The starting design is a nanobody of 115 residues, and its target is a DUF1330 domain-containing protein from an unclassified Sphingobium. Structures and outcomes here are all computed; the binding effects may be plausible, but nobody has measured them. Binder numbering runs sequentially along the chain shown, not by an antibody scheme.

Target sequence: MTIYIVSAMDKHDERLYAEYEADAHATFAGHDDIEILAISDHVRAIEGEPPGQRMVLIRAADEAAFDRWYHSPAYQAAKAKRLAASHARFTVMLD
Starting binder sequence: QVQLVESGGGLVQAGGSLRLSCAASGFTSDIDLMAWYRQAPGKEREWVAAITISVGLTKYADSVKGRFTISRDNAKNTVYLQMNSLKPEDTAVYYCYVLSKRQYWGQGTQVTVSA

The nanobody sits across two kinds of surface. CDR2 and framework residue W47 lie on a target helix, where small alanines (A18, A22, A26) alternate with acidic residues (E19, D23). CDR3 runs along a target strand, with binder L99 on I36 and I39 and binder K101 joined to I39 backbone to backbone. Between them, binder L33, Y37 and Y97 gather around target H25, while binder D32 pairs with target R54 despite having the like-charged E21 nearby. As each candidate comes up, ask what the old side chain was doing and whether the new one can still do it.

The first candidate is L99W, a single swap in CDR3. L99 rests its greasy side chain on target I36 and I39. The calculation strongly disfavors the change, and the model finds no trustworthy placement for the new complex, so W99's contacts can't be read. Tryptophan is much bulkier than leucine, and probably too large for this spot. The template stays as it was.

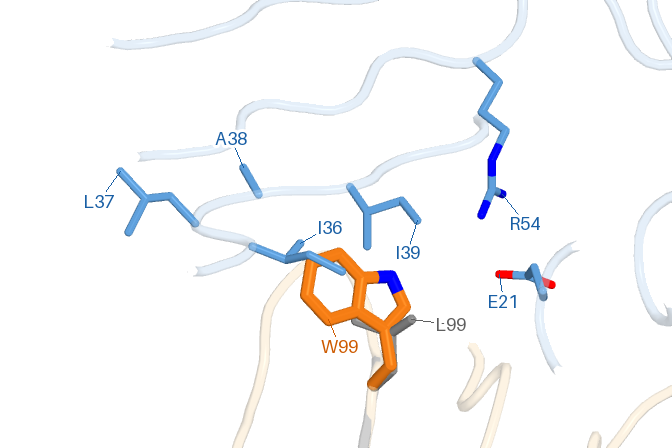
Close-up of L99W, the variant laid onto the earlier design's pose, with the old side chain gray, the new one orange and target residues E21, I36, L37, A38, I39 and R54 blue. Throughout, dashed lines are the polar contacts of just the one model drawn; a bond that most other predictions lack is treated as absent in the text.

Next comes K59W/R102Y. In CDR2, K59 lies along target A22 and A26 and forms a salt bridge with target D23; in CDR3, R102 makes only faint contact with target L37 and I39. This pair is a far poorer predicted binder, again without a dependable pose. One likely cost is the lysine's positive charge, which tryptophan can't replace beside D23, though the two swaps aren't separated. The template is kept.

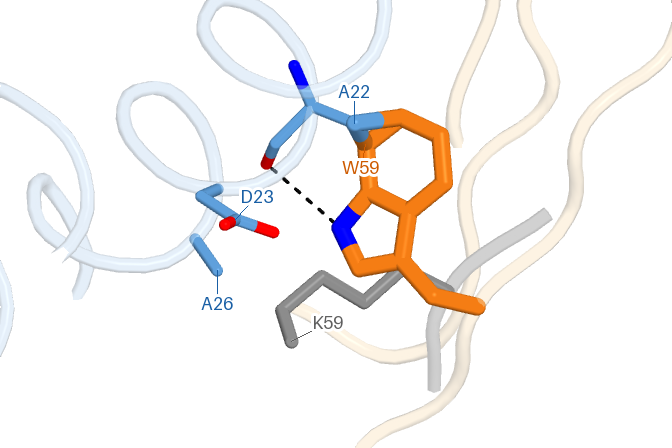
Close-up of K59W, with target residues A22, D23 and A26.

T52V is another single swap, in CDR2. T52 packs against target A18 and A22 on the helix. Predicted binding is improved, and T52V joins the template. V52 touches the same two alanines, and valine is about threonine's size but lacks its hydroxyl, so a plausible reason is a better match to a nonpolar patch. Nearby, binder K59 now pairs with target E19, and binder Q103 gains a side-chain hydrogen bond to the backbone of I36.

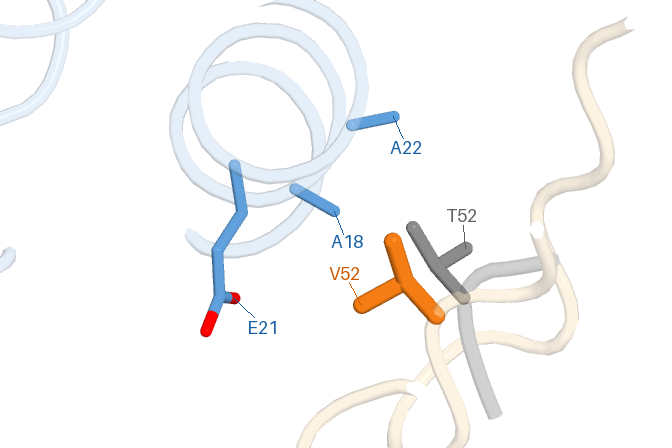
Close-up of T52V, with target residues A18, E21 and A22.

D32E/K101R changes one residue in CDR1 and one in CDR3, keeping the charge at both. D32 pairs with target R54 close to the like-charged E21; K101 meets target I39 through its backbone. The calculation favors this candidate, which becomes the new template. E32 keeps the R54 salt bridge, with target D41 now also nearby as a like charge, and R101 keeps the backbone hydrogen bond. Since the listed contacts hardly change, they don't explain the gain or say which swap earns it.

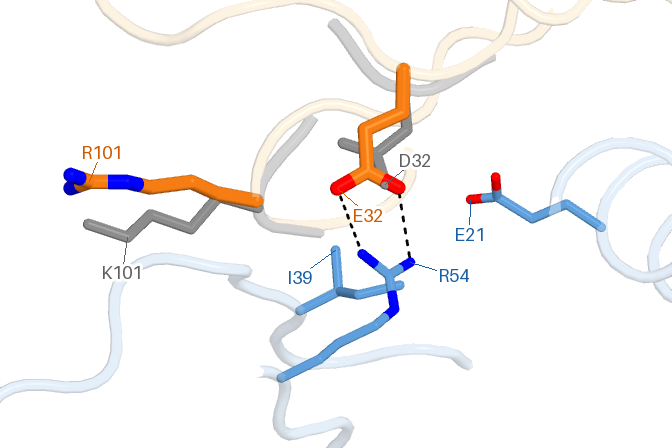
Close-up of D32E/K101R, with target residues E21, I39 and R54.

L33V/R102I trims one side chain and removes the charge from another. In the template, L33 packs on target H25, and R102 now forms a salt bridge with target E35. Predicted binding is greatly reduced, so the template stands. V33 reaches both E21 and H25, but I102 only grazes L37 and A38. The lost charge pairing with E35 is a reasonable suspect, though L33V may contribute.

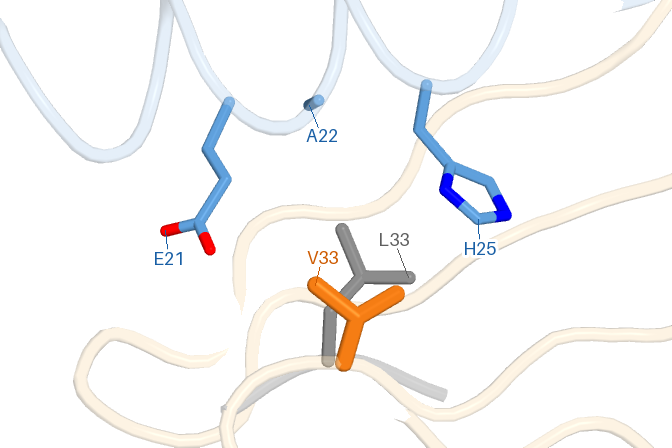
Close-up of L33V, with target residues E21, A22 and H25.

E32S/L33N/Q103V spans CDR1 and CDR3. E32 pairs with target R54, L33 covers H25, and Q103 packs on E35 while its side chain hydrogen-bonds to the backbone of I36. The result is a far poorer predicted binder with no reliable pose. Serine cannot supply glutamate's charge and valine cannot supply glutamine's hydrogen bond, so several anchors are probably lost together; no single swap can be blamed. The template is unchanged.

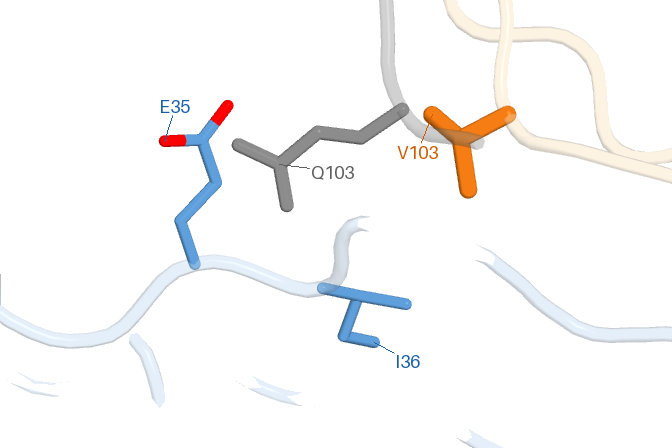
Close-up of Q103V, with target residues E35 and I36.

Y97W/L99Y/R102S reworks CDR3. Y97 packs on target H25 and hydrogen-bonds to it, L99 sits on I36 and I39, and R102 pairs with E35. The calculation disfavors the trio by a wide margin and gives no confident arrangement to inspect. Serine has no charge to offer E35, and that may be part of the loss, but the three effects are entangled. The template carries on.

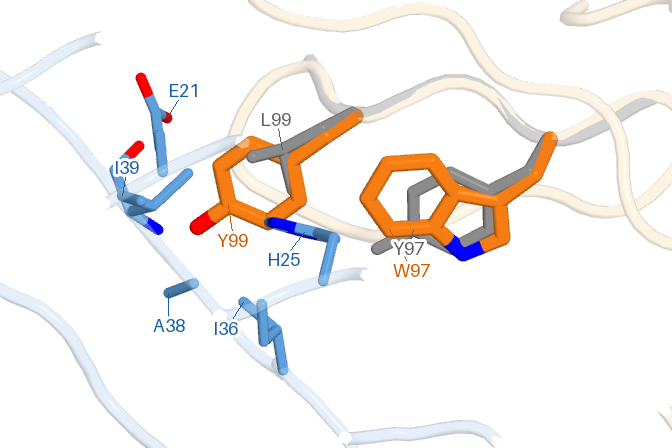
Close-up of L99Y/Y97W, the variant laid onto the earlier design's pose, with target residues E21, H25, I36, A38 and I39.

V52I/V55I/R102T enlarges two CDR2 valines and shortens the arginine. V52 packs on target A18, V55 on target R15, and R102 holds its salt bridge with E35. Predicted binding is reduced, plainly but not drastically, and the template remains. I52 now touches A18, E21 and A22, and I55 touches R15 and A18, so the helix gains contact. T102 hydrogen-bonds to the backbone of I36 and L37 but cannot replace the charge pairing, which may outweigh the extra packing.

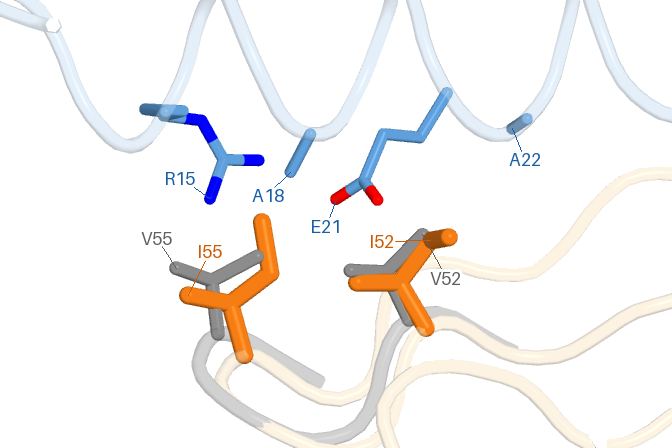
Close-up of V52I/V55I, with target residues R15, A18, E21 and A22.

L57Y/Y97T/R102W touches CDR2 once and CDR3 twice. L57 packs on target A18 and E19, Y97 stacks contact and a hydrogen bond onto H25, and R102 pairs with E35. This is a much poorer predicted binder, and the template is retained. Y57 reaches E19 and A22, T97 scarcely meets H25, and W102 packs on L37 without the salt bridge. Losing both the aromatic ring at 97 and the charge at 102 is a likely combined cause.

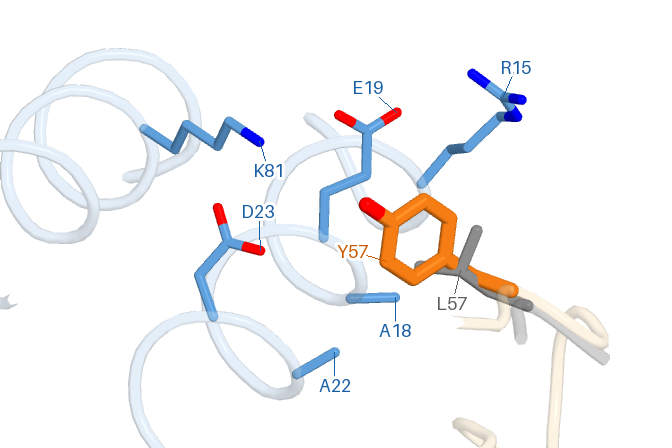
Close-up of L57Y, with target residues R15, A18, E19, A22, D23 and K81.

L33F/R101F/R102T adds two aromatic rings and removes two positive charges. L33 packs on target H25, R101 bonds to I39 through its backbone, and R102 pairs with E35. Predicted binding comes out worse, and the template holds. F33 adds contact with A22, while F101 adds A38 and S40 and keeps the backbone bond. T102 reaches only the backbone of L37, so the missing charge pair with E35 could again be the cost.

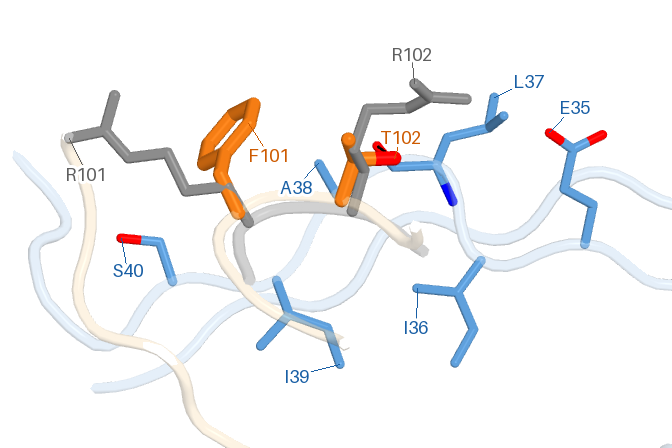
Close-up of R101F/R102T, with target residues E35, I36, L37, A38, I39 and S40.

L99R/R101K puts a charge where the leucine was and exchanges one positive residue for another. L99 packs on target I36 and I39; R101 makes its backbone bond to I39. The calculation strongly disfavors the pair, leaving the template in place. K101 keeps that bond. R99 finds a salt bridge with E21, but it loses I36 and lies near the like-charged target R54. A charged side chain probably suits this nonpolar patch poorly.

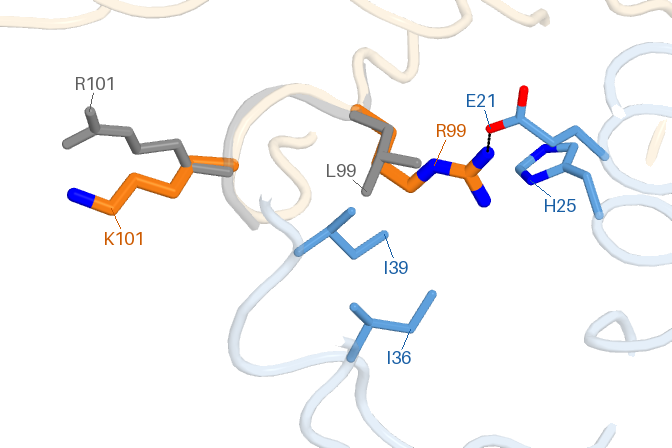
Close-up of L99R/R101K, with target residues E21, H25, I36 and I39.

L33F/L99M/R102T leaves R101 alone. L33 covers target H25, L99 covers I36 and I39, and R102 pairs with E35. Predicted binding falls sharply, and the template survives. F33 reaches A22 and H25, M99 touches the same two isoleucines as leucine did, and T102 bonds to the backbone of L37. The lost E35 salt bridge is one probable factor; the contacts don't show why this candidate fares worse than L33F/R101F/R102T.

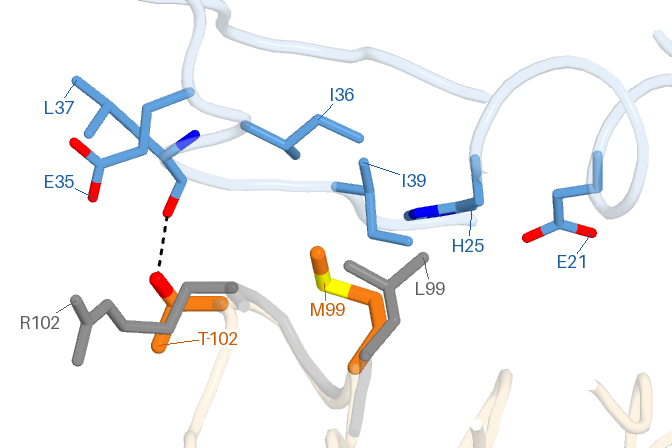
Close-up of L99M/R102T, with target residues E21, H25, E35, I36, L37 and I39.

D30N/I53N/T58I is a different kind of candidate: D30 in CDR1, and I53 and T58 in CDR2, have no steady contact with the target. The candidate is a better predicted binder, and all three swaps enter the template. The new residues make no steady contact either. Elsewhere, binder E32 now packs on target E21 and is no longer close to D41, and binder Y37 packs on A29. These are small shifts, and they don't really explain the improvement.

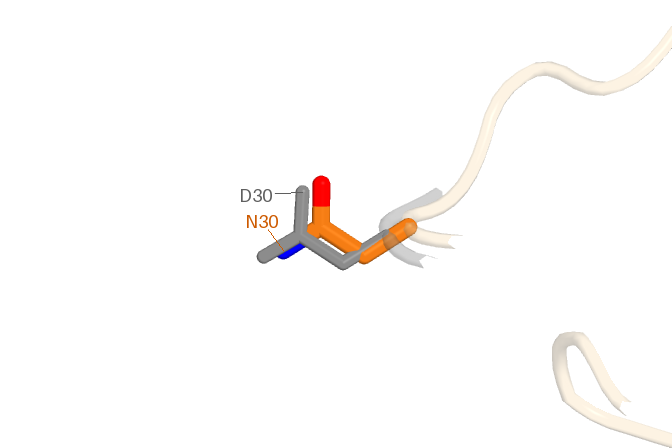
Close-up of D30N, where no target residue is close enough to be drawn.

N30D/E32D/I58T restores the starting residues at three positions while keeping N53. N30 and I58 touch nothing steadily; E32 packs on target E21 and pairs with R54. Predicted binding is reduced, so the template is kept. D32 retains the R54 salt bridge but loses its packing on E21, perhaps because aspartate is shorter. The share owed to positions 30 and 58 can't be read from the contacts.

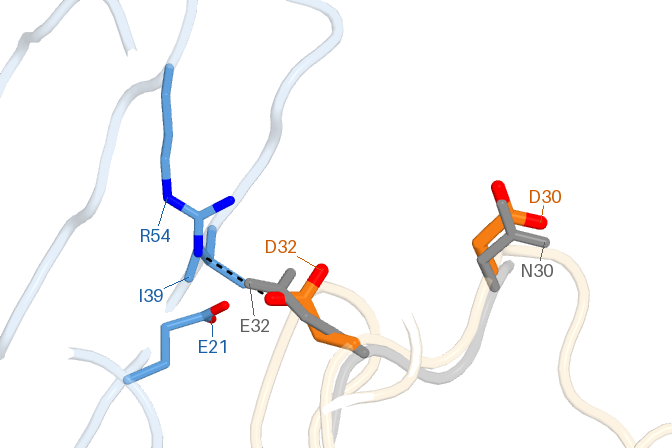
Close-up of E32D/N30D, with target residues E21, I39 and R54.

E32D/S54K pairs the same CDR1 shortening with a new positive charge in CDR2. E32 pairs with target R54, while the binder's own S54 only brushes A18. The candidate is a far poorer predicted binder, and the template doesn't move. K54 forms salt bridges with target E14 and D41, though the like-charged K11 is close. D32, meanwhile, loses R54 and merely grazes I39. The new charge pairs apparently don't compensate for that loss.

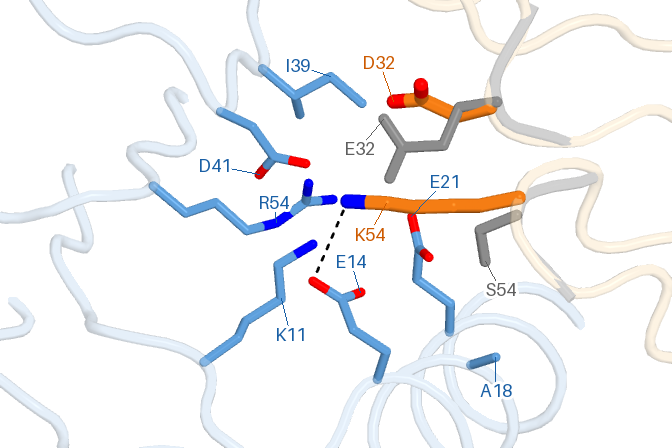
Close-up of E32D/S54K, with target residues K11, E14, A18, E21, I39, D41 and R54.

L33F/V55A/Q103K alters all three sites at once. L33 packs on target E21 and H25, V55 on E14 and R15, and Q103 on E35 and I36, with hydrogen bonds to I36 from both its backbone and its side chain. The calculation disfavors this candidate heavily, and the template stays. F33 keeps only H25, and A55 hardly reaches A18. K103 gains a salt bridge with E35 but loses its hold on I36 and sits near target R59, a like charge. Smaller reach at 55 and lost hydrogen bonding at 103 both plausibly hurt.

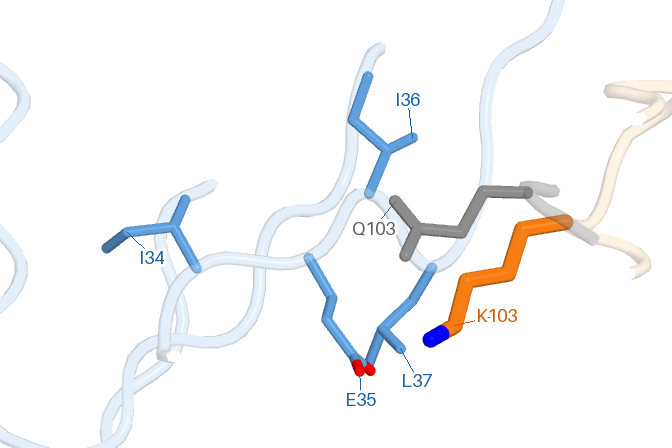
Close-up of Q103K, with target residues I34, E35, I36 and L37.

The overall best is therefore the template built from T52V, D32E/K101R and D30N/I53N/T58I, which the calculation ranks far above the starting design.

Final binder sequence: QVQLVESGGGLVQAGGSLRLSCAASGFTSNIELMAWYRQAPGKEREWVAAIVNSVGLIKYADSVKGRFTISRDNAKNTVYLQMNSLKPEDTAVYYCYVLSRRQYWGQGTQVTVSA

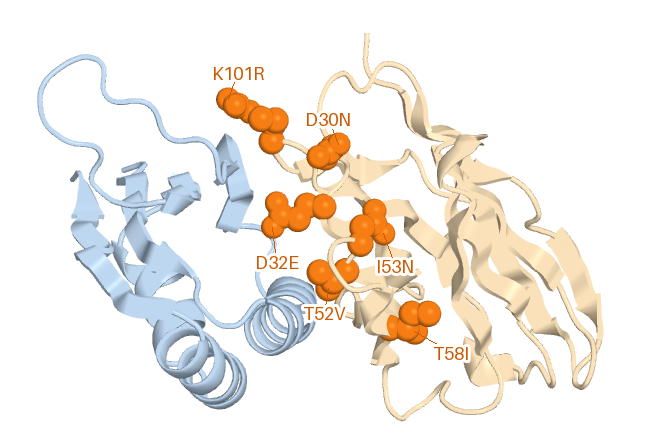
The whole final complex, with the target pale blue, the binder pale orange, and the side chains that differ from the start shown as orange spheres.

What does this target want from a binder? Against the alanine-rich helix, the predictions favor a compact nonpolar side chain at binder position 52, where valine beats threonine on its own. Leucine at 57 and valine at 55 also serve there, and their tested replacements lost only in company. K59 belongs among the acidic E19 and D23, so keep its positive charge.

On the strand, position 99 wants leucine on I36 and I39: tryptophan alone is strongly disfavored, and tyrosine, arginine and methionine all appeared in losing combinations. Position 101 works through its backbone, and arginine is the choice carried forward, though never tested alone. Keep R102 for E35 and Q103 for its hydrogen bonds to I36; every replacement tried against those contacts lost, always alongside other swaps.

Around H25, the predictions favor leucine at 33 and tyrosine at 97, with the same caution. At 32, keep an acidic residue for target R54, preferably glutamate. Positions 30, 53 and 58 improved the prediction as a set without steady contact, so residues away from the interface can matter even when the contacts don't say why. Above all, avoid giving up an established charge pair or hydrogen bond merely to gain bulk or a new charge nearby.